The target is a pentapeptide repeat-containing protein from Nocardia abscessus.

Target sequence: DVMLSHADFTRANLTTVNLTRAFIPHANLTDADLTGANLTETYLGAANLTGAKLIGADLTGADLRAANLTRTDLTRITYDLTTQWPDGFTPP

Starting minibinder: MTLEEYKKIYEENKDNLTKTQQKHFRLMLKKYDELIKNGGTEEEFENIKEDIDGYIYYVIIESQ

Predicted complex (target, then binder):
Amino acid sequence: DVMLSHADFTRANLTTVNLTRAFIPHANLTDADLTGANLTETYLGAANLTGAKLIGADLTGADLRAANLTRTDLTRITYDLTTQWPDGFTPP
Amino acid sequence: MTLEEYKKIYEENKDNLTKTQQKHFRLMLKKYDELIKNGGTEEEFENIKEDIDGYIYYVIIESQ
Repeated sequence: DVMLSHADFTRANLTTVNLTRAFIPHANLTDADLTGANLTETYLGAANLTGAKLIGADLTGADLRAANLTRTDLTRITYDLTTQWPDGFTPP
Repeated sequence: MTLEEYKKIYEENKDNLTKTQQKHFRLMLKKYDELIKNGGTEEEFENIKEDIDGYIYYVIIESQ
């Protein structure tokens, strides 16, 4: 139940972190390593994920609207119909 | 918008939000209330308003 709005996680090691249902809008996650992270139902609206690694992350129910996913590594992510993507983004 | 106006939007729309979305909105309202009561920087007030405005736009208006 932590509010991490506008947090700076640039290049942070967040591998396997459990951020289930966290509130992280506008966070700077540029080049962060979120490999294997649990991001189920996480609110990441307008977060900057440029260059971030989300390899194997669980994005079920996550909200990524307005997030910057430029060069984000989405290899082997889990997601479903409840996952919200930025306008114009084609999920893998 | 004022805190009271944001609270009104929440109350009018909460039944259309998931439980997680309701919790997220309440966290923002609580943060804004804390900034009013305890004081905050101009940046902190701008950030919480930006968070709430964006949430209303994407989660309430655009999604419903």

All structures and binding outcomes here are predictions, not measurements.

## Variant 1

The binder's K31 rests against target M3, while its E50 hydrogen-bonds to target H6 and touches H26. What verdict would you give K31I/E50Y?

Very unfavourable: predicted binding drops sharply, and the starting design remains the template. The binder cannot be placed reliably. Tyrosine may be too bulky beside the histidines, though either replacement could be responsible.

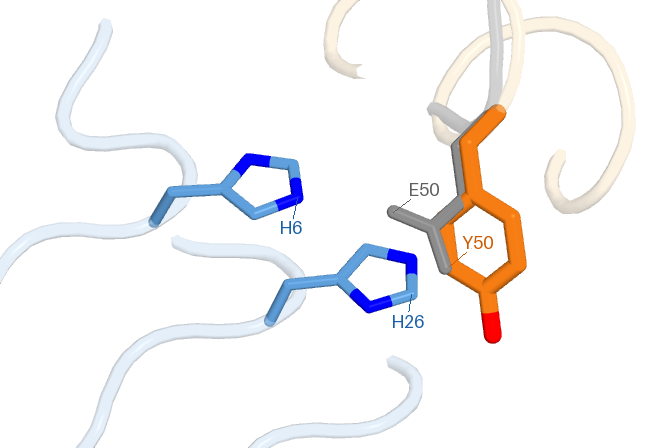
E50Y near target H6 and H26, overlaid on the template's pose, with the old side chain gray, the new orange and target residues blue. Each close-up shows one of several predicted models, with close polar atoms joined by dashes; the text goes by what most predictions agree on, which may be fewer bonds.

## Variant 2

Binder K23 forms a salt bridge with target D1, and binder L27 grazes D1 and M3. Is binding preserved in K23R/L27M?

Preserved and improved, by prediction, so this becomes the template. R23 keeps the bridge and hydrogen-bonds to the backbone of target R21, despite their like charges. Flexible M27 settles against D1 and M3. Both plausibly help. Target H6 also switches hydrogen-bond partner from binder E50 to D51.

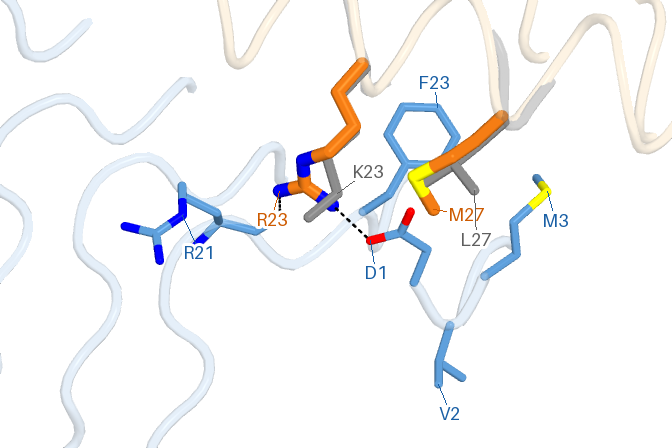
K23R and L27M with target D1, M3 and R21.

## Variant 3

Binder H24 hydrogen-bonds to the target's R21 backbone and touches F23. Binder E46 has no lasting contact, and G54 skims target Y43. Could H24F/E46D/G54D give a tighter hold?

Yes, the modelled hold is tighter, and all three replacements join the template. F24 lies against target R21, A22, F23 and Y43, D54 hydrogen-bonds to target H26, and D46 stays uninvolved. Broader aromatic packing and the added bond are both likely contributors.

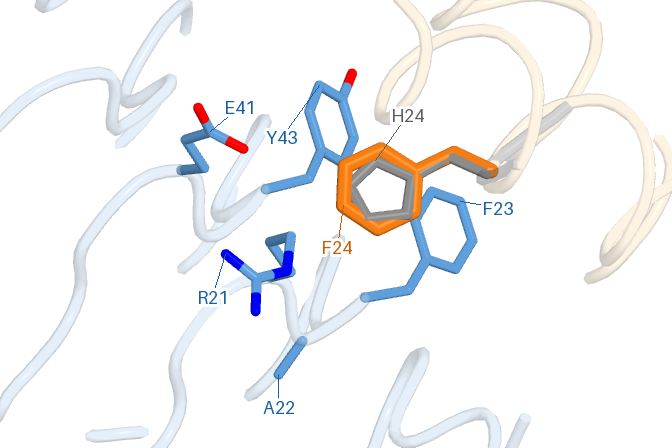
H24F among target R21, A22, F23 and Y43.

## Variant 4

Binder R23 engages target D1 and R21, binder E50 touches target H26, and binder S63 hydrogen-bonds to target R65. Would R23Q/E50D/S63P tighten or loosen the grip?

Loosen it greatly, in the prediction, so the template stands. Neutral Q23 keeps only a hydrogen bond to D1, shorter D50 loses steady contact, and P63 lacks serine's hydroxyl for bonding to R65. New target contacts from binder Q64 apparently cannot compensate.

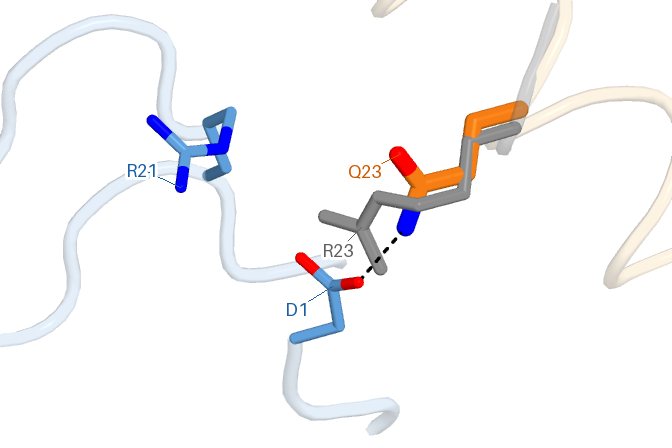
R23Q beside target D1 and R21.

## Variant 5

Binder I48 brushes target M3, and binder Y55 sits against target F23 and Y43. What is your verdict on I48L/Y55W?

Unfavourable: computed binding goes down, and neither replacement is kept. L48 and W55 meet the same partners as before, and binder D51 even gains contact with target P25. The contacts leave this decline unexplained.

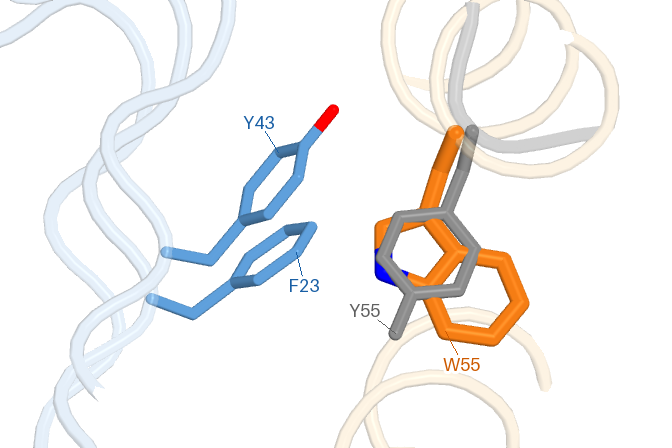
Y55W with target F23 and Y43.

## Variant 6

Binder R23 bonds to target D1 and R21, and binder D51 hydrogen-bonds to target S5 and H6. Does binding survive R23M/D51Y?

No, predicted binding is greatly reduced, and the template stays. No dependable bound arrangement emerges. Methionine cannot form a salt bridge, and tyrosine puts a large ring where a compact carboxylate sat, so either could be damaging.

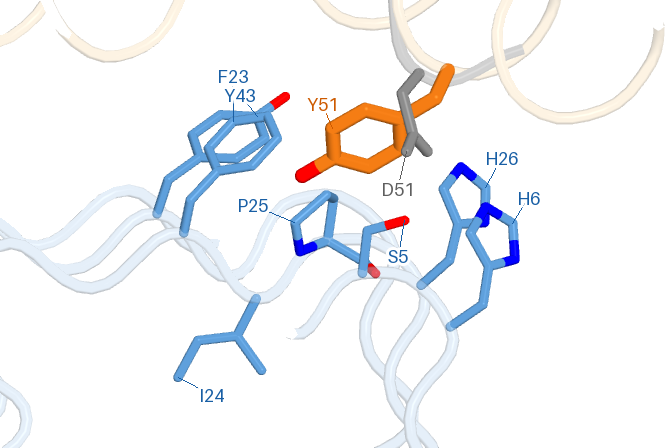
D51Y near target S5, H6, P25 and H26, overlaid on the template's pose.

## Variant 7

Binder F24 covers target R21, A22, F23 and Y43. Binder M27 meets target D1 and M3, and M28 meets target F23. Could F24A/M27I/M28I strengthen the hold?

No, a far looser hold is expected, and the variant is dropped. Small A24 reaches only F23 and Y43, I27 exchanges D1 for F23, and I28 still touches F23. Binder R23 loses its salt bridge and binder T20 changes partners, suggesting that the helix shifts with these shorter side chains.

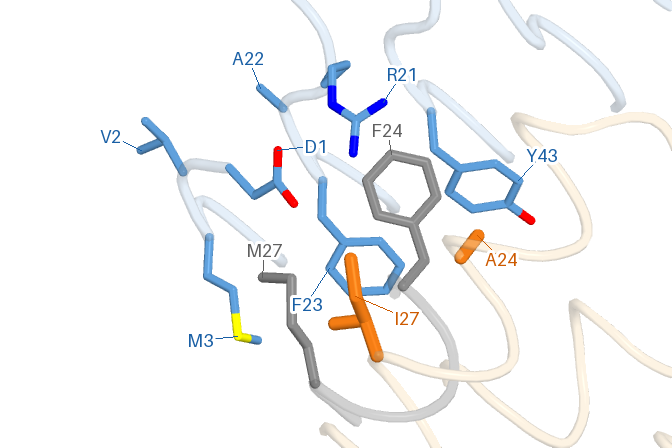
F24A and M27I with target D1, M3, R21, F23 and Y43.

## Variant 8

Binder I52 has no persistent target contact. Binder Y58 touches target R65 and A66 and hydrogen-bonds to R65 through its own backbone. Would I52F/Y58I tighten or loosen the grip?

Tighten it, as modelled, making this the template. F52 stays off the target, while I58 gives up A66 but keeps both R65 interactions. Elsewhere, binder M27 reaches target F23, V59 reaches target Y43, and E50 regains its bond to target H6, although T20 leaves target R21. The benefit may come indirectly, from better-seated helices.

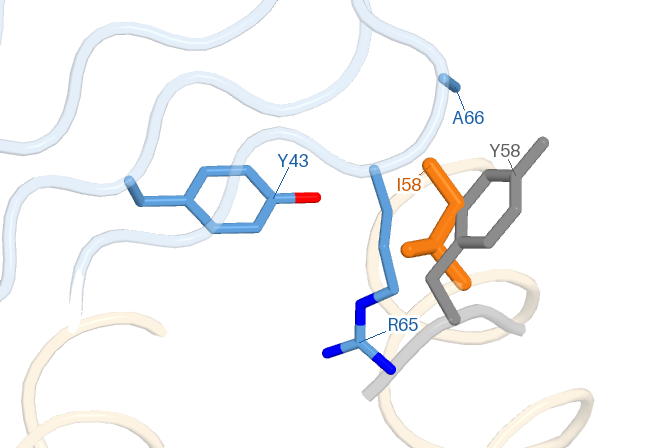
Y58I near target Y43, R65 and A66.

## Variant 9

Binder F24 spans target R21, A22, F23 and Y43, and binder K31 leans on target M3. How would you judge F24Y/K31E?

Very unfavourable: predicted binding falls steeply, leaving the template unchanged. Y24 hydrogen-bonds to the target's E41 backbone but loses R21 and A22, while E31 still touches M3. The hydroxyl may displace the ring, though the charge reversal at position 31 could also matter.

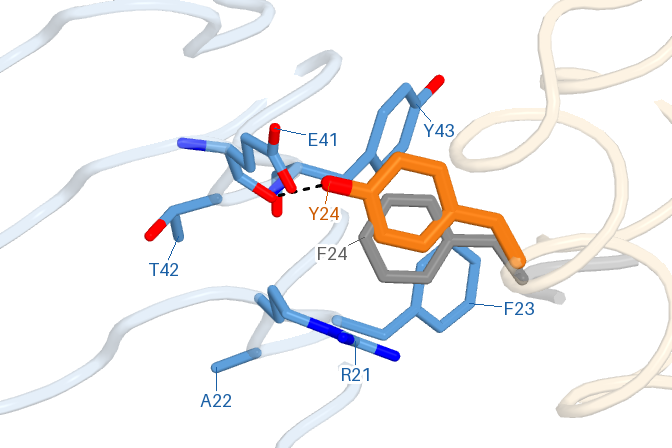
F24Y with target R21, A22, F23, E41 and Y43.

## Variant 10

Binder R23 engages target D1 and R21, next to F24 on its aromatic patch. Is binding preserved when R23K/F24H restores the starting residues?

No, computed binding is reduced, so the template keeps R23 and F24. K23 retains the salt bridge but loses R21. H24 bonds to that residue's backbone, yet packs only against target F23. The broader contacts of arginine and phenylalanine together seem more valuable.

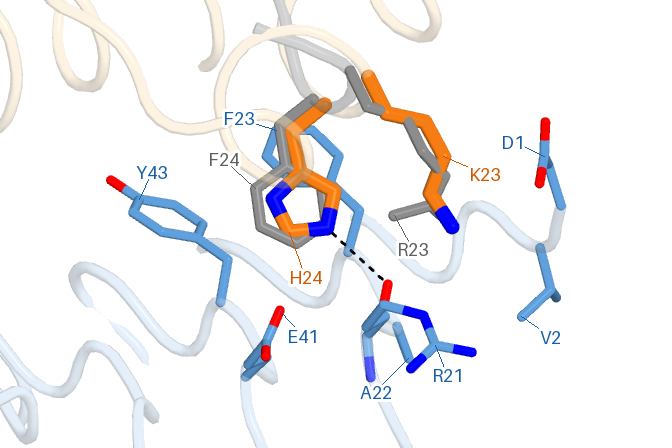
R23K and F24H near target D1, R21, F23 and Y43.

## Variant 11

Binder M27 contacts target D1, M3 and F23, and binder D51 bonds to target S5 and H6. Could M27A/D51E give a tighter hold?

No, the predicted hold is much looser, and both replacements are discarded. The binder's placement becomes uncertain. Alanine removes most of a packing side chain, and glutamate, though still acidic, may be too long for aspartate's hydrogen bonds.

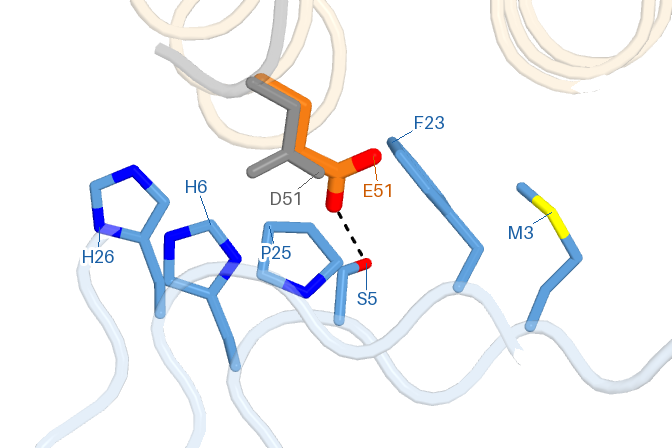
D51E near target S5, H6 and H26.

## Variant 12

Binder R23, F24 and M27 together cover target D1, M3, R21, A22, F23 and Y43. Which way would R23K/F24H/M27L move the grip?

The modelled grip loosens, and the template is retained. K23 again loses R21, H24 bonds to R21 but misses A22, and L27 only skims the target. Binder E50 also loses its bond to target H6. Branched leucine seems to fit less closely than methionine, but variant 10 declines without it.

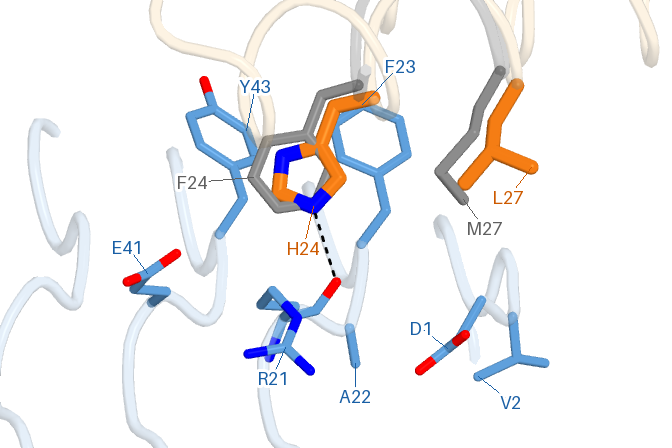
F24H and M27L with target D1, R21, F23 and Y43.

## Variant 13

Binder R23 pairs with target D1 and R21, and binder K31 touches target M3. What verdict would you give R23L/K31P?

Very unfavourable: expected binding plunges, and the variant is set aside. No trustworthy complex is predicted. Leucine offers neither a charge nor a side-chain hydrogen bond, and proline probably distorts the helix.

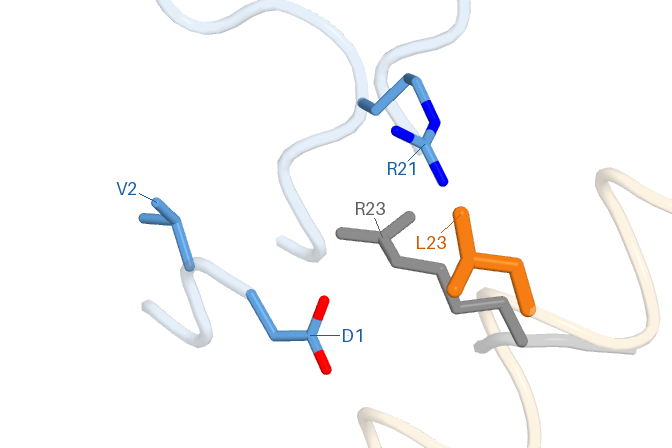
R23L near target D1 and R21, overlaid on the template's pose.

## Variant 14

Binder Q21 grazes target R65, binder S63 hydrogen-bonds to it, and binder E50 engages target H6 and H26. Is binding preserved in Q21M/E50D/S63R?

No, it is predicted to be far weaker, so the template stays. Binder M21 and R63 only brush R65, and D50 scarcely reaches the histidines. As in variant 4, shortening E50 and losing S63's bond coincide, so their effects cannot be separated.

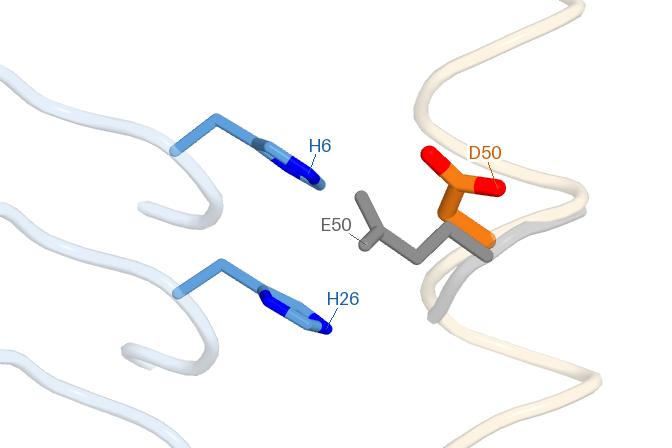
E50D beside target H6 and H26.

## Variant 15

Binder F24 and M27 flank target F23, and binder I58 contacts target R65. Could F24H/M27L/I58Y tighten the hold?

No, the computed hold is looser, and none is carried forward. H24 again misses target A22, and L27 keeps only target D1. Y58 recovers target A66, but binder V59 leaves target Y43. Poorer hydrophobic packing is the likely cost.

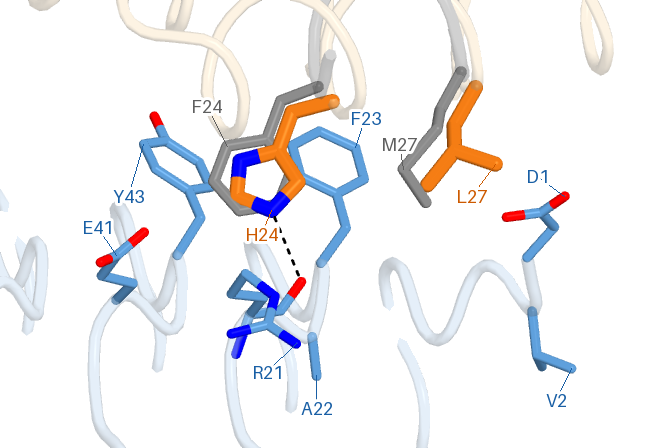
F24H and M27L near target D1, R21, F23 and Y43.

## Variant 16

Binder N47 touches target H6, and binder Y55 rests on target F23 and Y43. Would N47V/Y55D tighten or loosen the grip?

Loosen it severely, by prediction, and the template is unchanged. The binder has no reliable position on the target. Putting a small, charged side chain against two aromatic rings is probably costly, though valine may contribute.

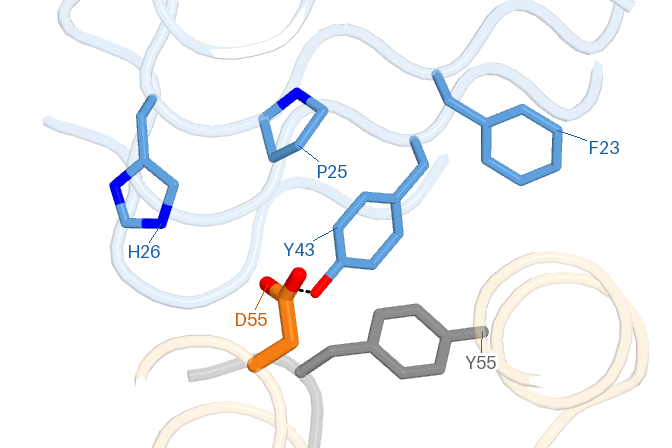
Y55D near target F23 and Y43.

## What the predictions favor

Variant 8 is the best design, predicted to bind far better than the start through a confidently modelled interface. It carries K23R/H24F/L27M/E46D/I52F/G54D/Y58I.

Final sequence: MTLEEYKKIYEENKDNLTKTQQRFFRMMLKKYDELIKNGGTEEEFDNIKEDFDDYIYIVIIESQ

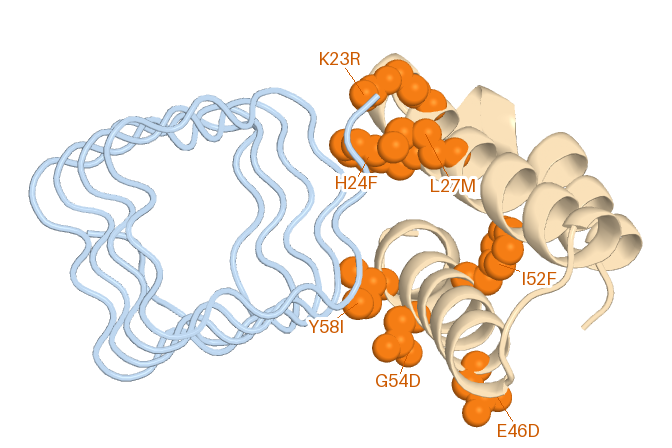
The final complex, with the target pale blue, the binder pale orange and side chains that differ from the start as orange spheres.

Every variant combines replacements, so individual preferences are inferences. The predictions favor hydrophobic coverage of target M3, F23 and Y43, centred on binder F24, flexible M27 and aromatic Y55, with support from M28, K31 and V59.

Around that patch, they favor polar side chains of the right reach. Binder R23 joins target D1 to the R21 backbone, and binder T20 bonds to target E41. Acidic binder E50, D51 and D54 serve target S5, H6 and H26, while binder I58 and S63 hold target R65.

The predictions argue against removing the positive charge at binder position 23, making position 24 smaller or more polar, or changing the length or bulk of the acids at 50 and 51. They also discourage proline within a helix, aspartate or tryptophan at 55, and giving up the hydrogen bond at 63.